Side-chain swaps in an antibody Fv against an archaeal thioredoxin

The target is the probable thioredoxin of Archaeoglobus fulgidus: MVMMKLFTSPTCPYCPKAEKVVSKVAKEEGVLAINLPVNTDEGLKEALKFGIRGVPALVINDKYLILGVPDEGELRQLIRKLKGGEEYGAS

The starting Fv, numbered sequentially along each of VH and VL, is: VH: EVQLVQSGAEVKKPGSSVKVSCKASGGNFSHYLISWVRQAPGQGLEWMGGIVPILGTGNYAQKFQGRVTITADESTSTAYMELSSLRSEDTAVYYCARLDFDTGDFDIWGQGTLVTVSS VL: NFMLTQPHSVSESPGKTVTISCTRSSGMIGRGLMYWYQQRPGSAPTTVIYRGSNRPSGVPDRFSGSIDSSSNSASLTISGLKTEDEADYYCQSDDSTTKVDVFGGGTKLTVL

The two are predicted to dock like this:
Amino acid sequence: MVMMKLFTSPTCPYCPKAEKVVSKVAKEEGVLAINLPVNTDEGLKEALKFGIRGVPALVINDKYLILGVPDEGELRQLIRKLKGGEEYGAS
Amino acid sequence: EVQLVQSGAEVKKPGSSVKVSCKASGGNFSHYLISWVRQAPGQGLEWMGGIVPILGTGNYAQKFQGRVTITADESTSTAYMELSSLRSEDTAVYYCARLDFDTGDFDIWGQGTLVTVSS
Amino acid sequence: NFMLTQPHSVSESPGKTVTISCTRSSGMIGRGLMYWYQQRPGSAPTTVIYRGSNRPSGVPDRFSGSIDSSSNSASLTISGLKTEDEADYYCQSDDSTTKVDVFGGGTKLTVL
């Protein structure tokens, strides 16, 4: 139901911190998270589809974009809201 | 160690077209975002458009839509900007620049190409 | 779609602090969307701040960037001003929806 796509690169200094935050929240909330490296063709094309031009960046359910390292508490609240069957703009 | 080298200065008449090249050395050209930014004498920087070579299509500022075409040739690691229907106000230095996807800034710039449009 | 407005010029003495503002006309200014470039005469621009407040390697820590969401503006602050800081400074941002880039009009910094 909820999927997180975290865009990263091997050279990005803030990406390890973002990976830790996303991994922690995904584990706590029992939701899917995947890492998409932008130094691959597939990762770059997916990032550009969402208008992402800098990493780290997080896309949730192909709709909600968070640039930079997500705040852990804010991310957790958002994931819980989405798990509760609420979709932003619909219920 | 990435460098961008542009073609040389040009003098053009109003109504003609100019095509400026930007050759990349080093790195993975197909993954670059190459943008074109111009600067008229004594004026500021003005973004014209850009391309990611692996996608193959350009994106343009509204002001230049219909007059500018940006292309990339992956086999030669070269981006091109062509501006048509030239006017005297198109006299400027034209830069190509690479966006660094890690940081999101234009981190590598070409040396600039002066295009002079005079009657 | 939006404009970035900077003062035309600022001046200050060596050793002092100067702040250059950059106000976005529409849409929210975001932490990951604001960049600052230094340009000396006859040269291409170079980055001094990326994503609001980060410095590239080699940029002195006396250069700092900040975002003020309430005024929808970014600021470049240069402390301990040196004569070599005399240059034009541009802010830049993008619109992720329309995928365009916008530069501010530029600020000429004079060090007297």
């Amino acid at each position: 139901m909820v999927m997180m796509k975290l865009f990263t690169s091997p050279t990005c200094p803030y990406c390890p911190k973002a990976e830790k935050v996303v991994s922690k929240v995904a584990k706590e909330e029992g939701v899917l998270a995947i890492n998409l490296p932008v130094n691959t063709d597939e990762g770059l094309k997916e990032a550009l589809k969402f208008g992402i031009r800098g990493v780290p960046a997080l896309v949730i359910n192909d709709k909600y974009l968070i640039l930079g390292v997500p705040d852990e508490g804010e991310l957790r609240q958002l994931i819980r809201k989405l798990k509760g069957g609420e979709e932003y703009g619909a219920s | 160690e990435v460098q961008l080298v542009q073609s040389g200065a040009e003098v053009k008449k109003p109504g003609s077209s100019v095509k400026v090249s930007c050759k990349a050395s080093g790195g993975n050209f197909s993954h670059y975002l190459i943008s074109w930014v111009r600067q008229a004498p004594g004026q500021g920087l003005e973004w014209m458009g850009g391309i990611v070579p692996i996608l193959g299509t350009g994106n343009y500022a509204q002001k230049f839509q219909g007059r500018v075409t940006i292309t990339a040739d992956e086999s030669t690691s070269t981006a091109y900007m062509e501006l048509s229907s030239l006017r005297s106000e198109d006299t400027a230095v034209y830069y190509c620049a690479r966006l660094d996807f890690d940081t999101g800034d234009f981190d590598i710039w070409g040396q600039g190409t002066l295009v002079t449009v005079s009657s | 779609n939006f404009m970035l407005t900077q003062p035309h010029s600022v001046s200050e003495s060596p050793g002092k602090t100067v702040t250059i503002s950059c106000t976005r006309s529409s849409g929210m200014i975001g932490r990951g969307l604001m960049y600052w470039y230094q340009q000396r005469p006859g040269s291409a621009p170079t980055t001094v701040i990326y994503r609001g407040s980060n410095r590239p390697s080699g940029v002195p820590d006396r250069f700092s960037g900040s975002i003020d969401s309430s005024s929808n503006s970014a600021s470049l602050t240069i402390s301990g001003l040196k004569t070599e800081d005399e240059a034009d400074y541009y802010c830049q941002s993008d619109d992720s929806t329309t995928k365009v880039d916008v530069f501010g009009g530029g600020t000429k910094l004079t060090v007297l």

All structures and binding outcomes here are computed predictions, and none has been measured.

Provided leucine is present in place of VH Asp102, the binder's hold on the target is predicted to loosen greatly. The aspartate, in CDR-H3, hydrogen-bonds to Ser9 and Thr11 in a target loop and rests against Thr11 and Cys12. Leucine still lies along that loop and even reaches target Pro13, but its side chain cannot accept hydrogen bonds. Nonpolar contact seems a poor substitute beside these hydroxyl-bearing residues, and the starting design remains the incumbent, the best design so far.

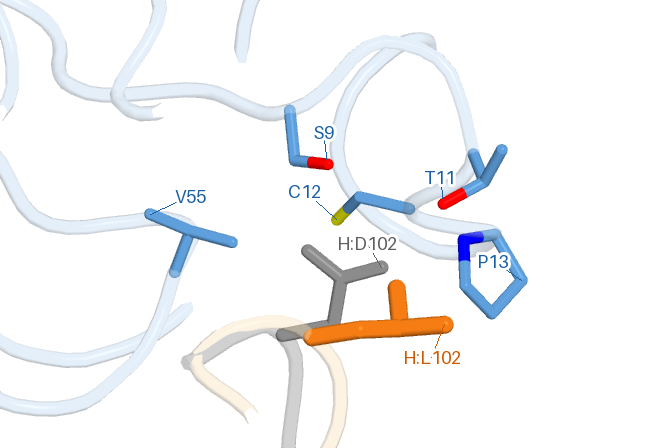
Leucine in place of VH Asp102, with the old side chain in gray, the new one in orange, and target residues including Ser9, Thr11, Cys12 and Pro13 in blue. Dashes in these pictures mark polar contacts in a single prediction; a bond that most other predictions lack is treated as absent in the text.

With tyrosine in place of VH Leu99, the binder is expected to grip the target worse. This CDR-H3 leucine lies against target Arg53. Tyrosine keeps that contact and adds target Leu67, but the Fv now sits differently on the target. The larger ring may not fit the original arrangement, and the swap is dropped.

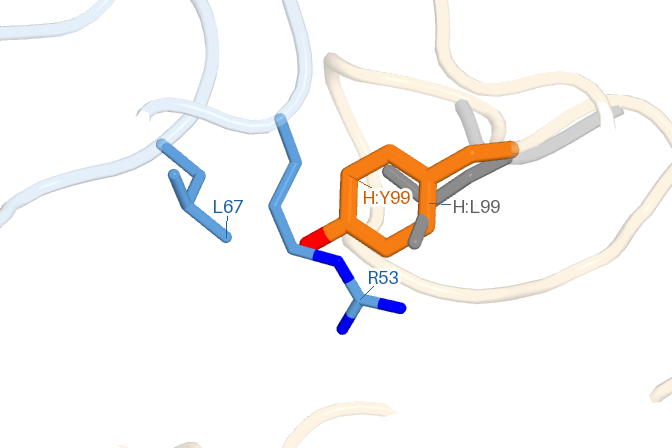
Tyrosine in place of VH Leu99 beside target Arg53 and Leu67, with the old binder laid onto the new pose.

Introducing serine in place of VH Thr103 keeps the predicted affinity about the same. The threonine, also in CDR-H3, has no lasting contact with the target, and serine only grazes target Arg53. Nearby, VH Asp102 gains a backbone hydrogen bond to target Val55 while losing its packing against target Thr11 and Cys12. Such shifts appear to cancel, and the incumbent stands.

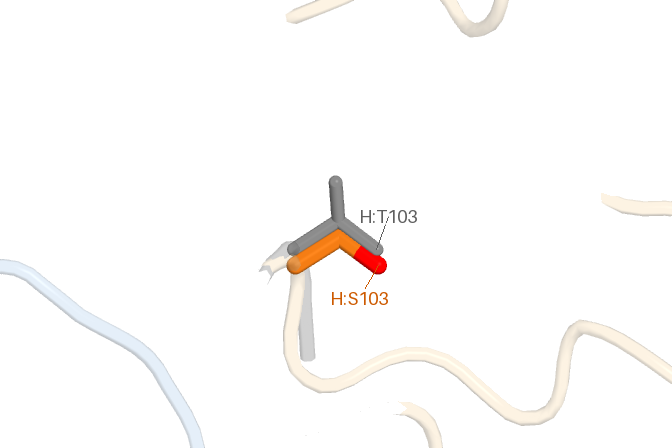
Serine in place of VH Thr103, with no target residue near enough to be drawn.

Provided leucine replaces VH Phe101, the modelled hold stays about level. From CDR-H3, the phenylalanine reaches into a largely hydrophobic pocket formed by target Val38, Leu44, Ala47, Leu48, Ile52, Arg53 and Val55. Leucine fits against only Val38 and Arg53, but it keeps the main-chain hydrogen bond to Val55 and adds one to target Gly54. This backbone pairing, with new contacts from neighboring residues, may make up for the smaller side chain. Phenylalanine stays.

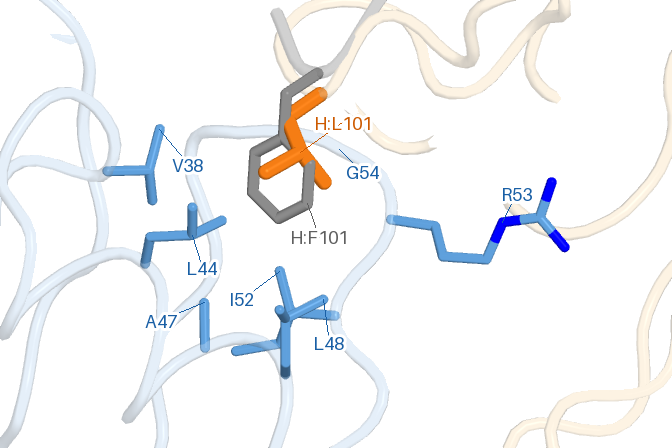
Leucine in place of VH Phe101, among target Val38, Leu44, Ala47, Leu48, Ile52, Arg53 and Gly54.

With tryptophan in place of VH Asp102, the predicted grip is far worse. The mutant cannot be placed reliably on the target, so there are no new contacts to read. Like leucine, tryptophan removes the carboxylate that bonds to target Ser9 and Thr11, which suggests that the site prefers a small polar acceptor. Aspartate is retained.

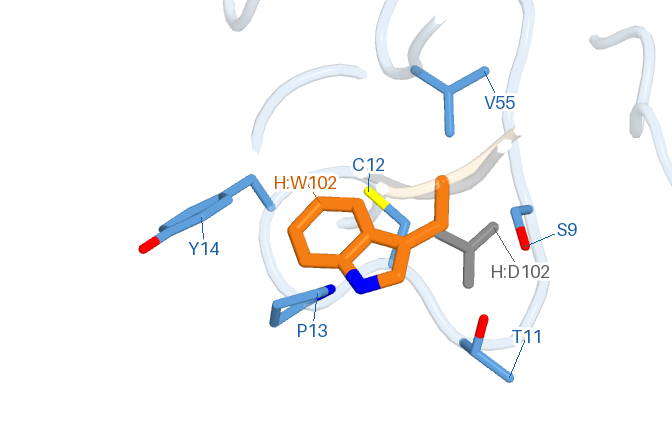
Tryptophan in place of VH Asp102, near target Ser9, Thr11, Cys12, Pro13, Tyr14 and Val55.

Introducing isoleucine in place of VL Ser96 slightly raises the computed affinity. The serine, in CDR-L3, only brushes target Gly51. Isoleucine settles against that glycine and extends to the target's strand residues Leu65 and Leu67. A branched hydrocarbon suits these leucines, which plausibly explains the small gain. This mutant becomes the incumbent.

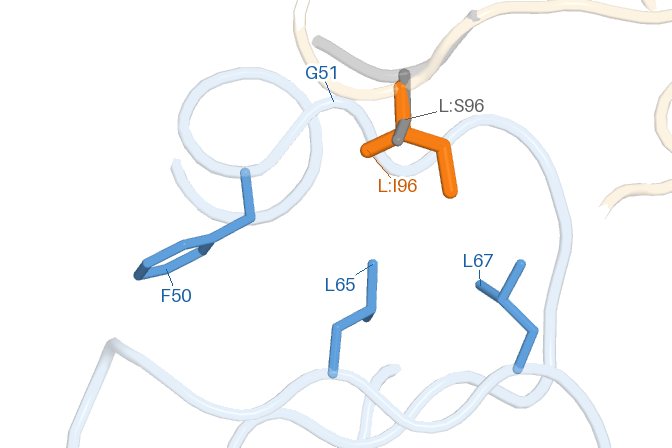
Isoleucine in place of VL Ser96, beside target Phe50, Gly51, Leu65 and Leu67.

The next mutant combines tyrosine in place of VH His31, phenylalanine in place of VH Asp100, glutamine in place of VL Arg31 and tryptophan in place of VL Lys99. Provided all four are present, the hold is predicted to loosen. In CDR-H1, tyrosine preserves the histidine's contacts with target Asn39, Thr40 and Leu44 and its hydrogen bond to target Asp41. VH position 100 in CDR-H3 and VL position 31 in CDR-L1 hardly meet the target before or after.

In CDR-L3, however, tryptophan gives up the lysine's hydrogen bond to the backbone of target Leu48 and finds no stable contact of its own. VH Ile54 also loses touch with target Asp41 and Lys45. This mutant alone cannot show which swap is responsible, and none is carried forward.

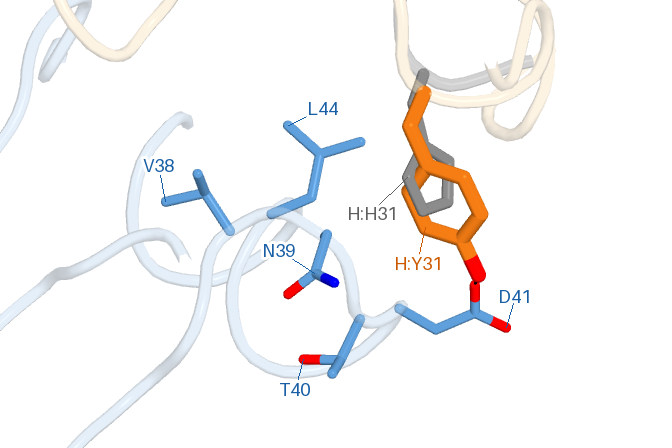
Tyrosine in place of VH His31 in the four-swap mutant, with target Val38, Asn39, Thr40, Asp41 and Leu44.

With valine in place of VH His31, the binder is modelled to grip far worse. Histidine lies along target Asn39, Thr40 and Leu44 and hydrogen-bonds to Asp41, where a loop runs into a helix. The valine mutant has no trustworthy bound arrangement, so its contacts offer no explanation. A short nonpolar side chain probably lacks the reach of the imidazole ring, and it cannot make the same hydrogen bond. The incumbent is unchanged.

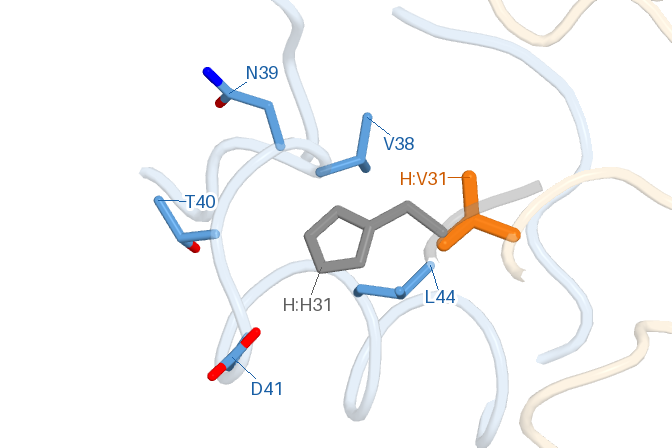
Valine in place of VH His31, near target Val38, Asn39, Thr40, Asp41 and Leu44.

Introducing lysine in place of VH Ile54 lowers the predicted affinity. The isoleucine, in CDR-H2, leans on Asp41 and Lys45 of the target helix. Lysine touches only Asp41 and forms no salt bridge with it, while neighboring VH Leu55 shifts from target Leu48 to Leu44 and Lys45. Lost hydrophobic packing and a like charge near Lys45 are both plausible costs. The swap is not kept.

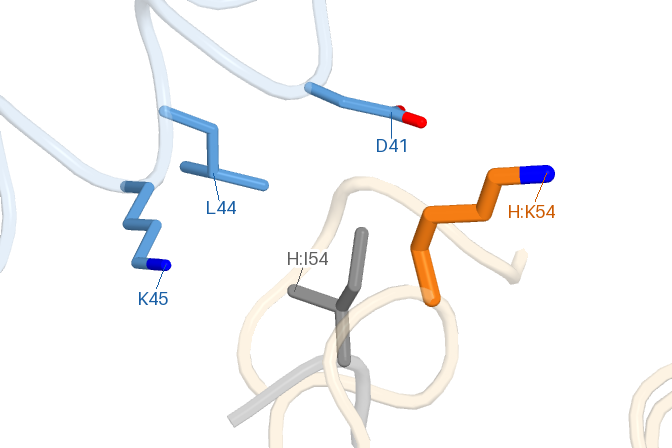
Lysine in place of VH Ile54, beside target Asp41, Leu44 and Lys45.

Provided tyrosine is present in place of VH His31, this time as the only swap, the hold is expected to loosen greatly. Locally little seems amiss, since tyrosine keeps the contacts with target Asn39, Thr40 and Leu44 and the hydrogen bond to Asp41. The losses lie in CDR-H2, where VH Ile54 leaves target Asp41 and Lys45, and VH Leu55 trades target Leu48 for Lys45. Ile54 loses the same contacts in the four-swap mutant, so the longer ring may disturb the adjacent loop's fit on the helix. Histidine stays.

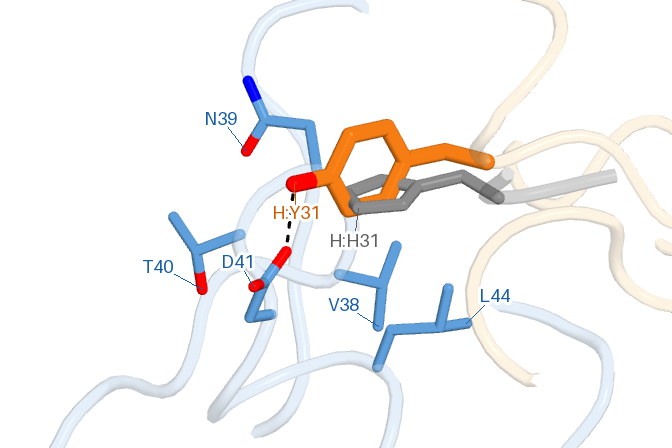
Tyrosine alone in place of VH His31, with target Val38, Asn39, Thr40, Asp41 and Leu44.

With tyrosine in place of VL Asp94, the binder is predicted to grip the target better. Both residues sit against target Arg53 from CDR-L3, and no new partner appears to explain the gain. The aspartate makes no salt bridge there, so little may be lost with its charge, whereas an aromatic ring can offer arginine a broad face to lie on. Tyr94 joins VL Ile96 in the incumbent.

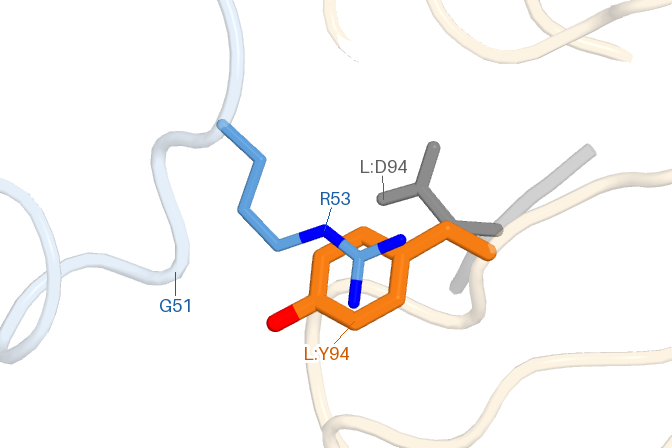
Tyrosine in place of VL Asp94, beside target Gly51 and Arg53.

Introducing alanine in place of VL Pro56 lowers the modelled affinity. Neither residue, in CDR-L2, makes a persistent contact with the target. Elsewhere some contacts form while others lapse, including the hydrogen bond from VL Lys99 to the backbone of target Leu48. These shifts give no clear cause, though proline's rigidity may help to shape the loop. Proline is retained.

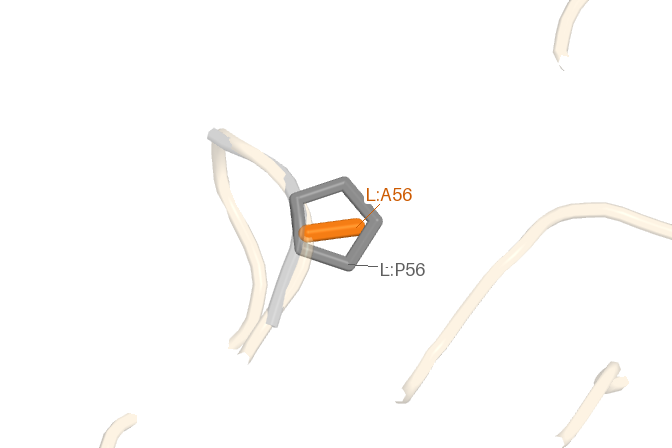
Alanine in place of VL Pro56, with no target residue close enough to appear.

Provided aspartate replaces VL Gln92, the computed hold is about unchanged. The CDR-L3 glutamine only skims target Arg53, and the shorter aspartate does not engage the target. An opposite charge seems to bring little when it cannot reach its partner, and the incumbent stands.

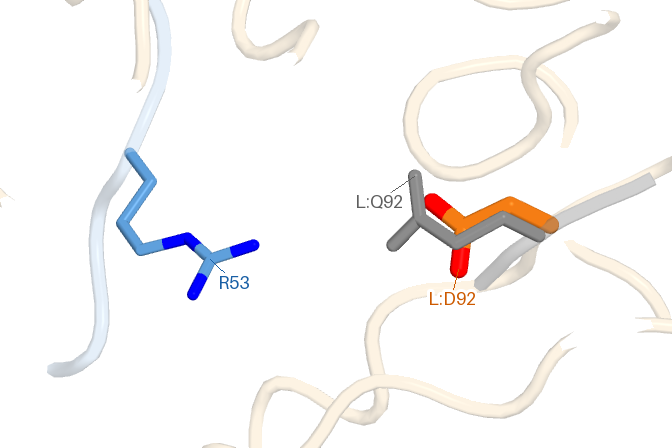
Aspartate in place of VL Gln92, with target Arg53.

With serine in place of VH Gly104, the binder is expected to grip better. The glycine, in CDR-H3, bonds to target Arg53 backbone to backbone, whereas serine reaches the arginine's backbone with its hydroxyl. Packing also appears between VH Phe101 and target Val38, VH Asp102 and target Thr11, and VL Tyr94 and target Gly51. Serine may steady the loop as well as supplying a polar group. It is carried into the new incumbent.

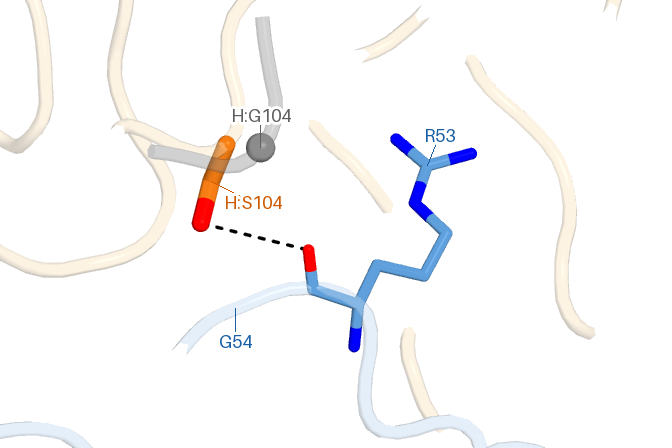
Serine in place of VH Gly104, beside target Arg53 and Gly54.

The next mutant combines arginine in place of VH Ser30, leucine in place of VH Ile54, tryptophan in place of VH Phe101 and leucine in place of VL Met34. Introducing all four raises the predicted affinity. In CDR-H1, arginine forms a salt bridge with target Asp41, where serine had no regular partner. VH Leu54 keeps the contacts with target Asp41 and Lys45 and adds Leu44. The incumbent's phenylalanine lies against target Val38, Leu44 and Arg53, and tryptophan extends this to Ala47, Leu48, Ile52 and Gly54 while preserving the backbone bond to Val55.

VL position 34, in CDR-L1, stays clear of the target with either residue. Meanwhile VH Ser104 loses its bond to target Arg53, and VL Ile96 its contact with target Leu67. The salt bridge and the fuller packing could each outweigh these losses, but no swap is tested alone, so the credit belongs to the set. All four enter the incumbent.

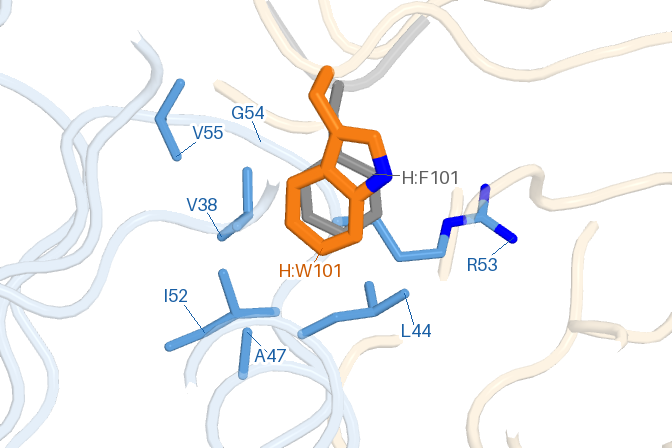
Tryptophan in place of VH Phe101 in the combined mutant, among target Val38, Leu44, Ala47, Ile52, Arg53, Gly54 and Val55.

Provided isoleucine is present in place of VH Leu99, the predicted hold stays about the same. Either isomer rests against target Arg53. VH Trp101 exchanges contact with target Leu48 for Val55, and VL Ile96 regains target Leu67. The position seems to tolerate a change of branching more readily than tyrosine's ring. Leucine stays.

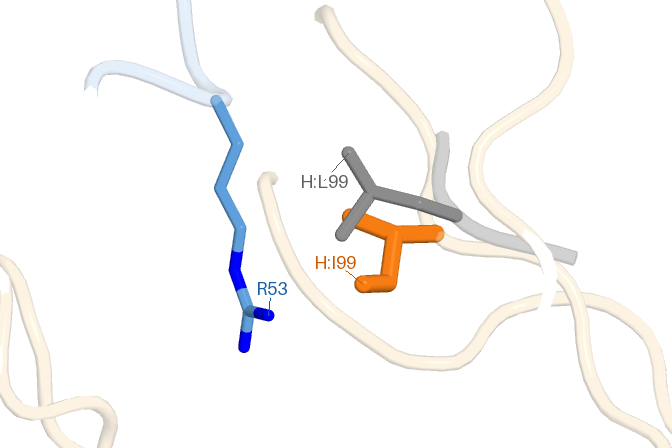
Isoleucine in place of VH Leu99, beside target Arg53.

The best design overall thus carries VH Arg30, Leu54, Trp101 and Ser104 together with VL Leu34, Tyr94 and Ile96. It is predicted to bind far better than the starting Fv, and its interface is modelled with confidence. Its sequence is: VH: EVQLVQSGAEVKKPGSSVKVSCKASGGNFRHYLISWVRQAPGQGLEWMGGIVPLLGTGNYAQKFQGRVTITADESTSTAYMELSSLRSEDTAVYYCARLDWDTSDFDIWGQGTLVTVSS VL: NFMLTQPHSVSESPGKTVTISCTRSSGMIGRGLLYWYQQRPGSAPTTVIYRGSNRPSGVPDRFSGSIDSSSNSASLTISGLKTEDEADYYCQSYDITTKVDVFGGGTKLTVL

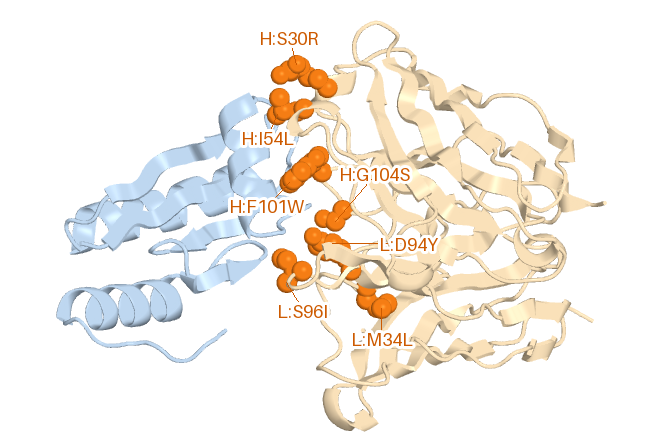
The whole final complex, with the target in pale blue, the binder in pale orange and the side chains that differ from the start as orange spheres.

Against this target, the predictions favor a hydrophobic side chain at VH position 101, in the pocket between target Val38, Leu44 and Arg53, with its backbone bonded to target Val55. Leucine and phenylalanine fare alike there, and tryptophan belongs to the best combination. Flanking it, they favor two specific polar residues: VH Asp102 for target Ser9 and Thr11, and VH His31 for target Asn39 and Asp41. Along the target helix, the best design places aliphatic side chains at VH positions 52, 54 and 55 and pairs VH Arg30 with target Asp41.

Around target Arg53, the favored setting is aliphatic packing from VH positions 33 and 99, an aromatic ring at VL position 94 and a salt bridge from VL Asp101, with serine preferred to glycine at VH position 104. Isoleucine at VL position 96 adds a little beside target Leu65, while VL Arg51 and Lys99 donate hydrogen bonds to the target backbone. The predictions argue against large nonpolar residues at VH position 102, valine or tyrosine at VH position 31, tyrosine at VH position 99 and lysine at VH position 54. They also disfavor alanine in place of VL Pro56, even though that residue makes no lasting contact with the target.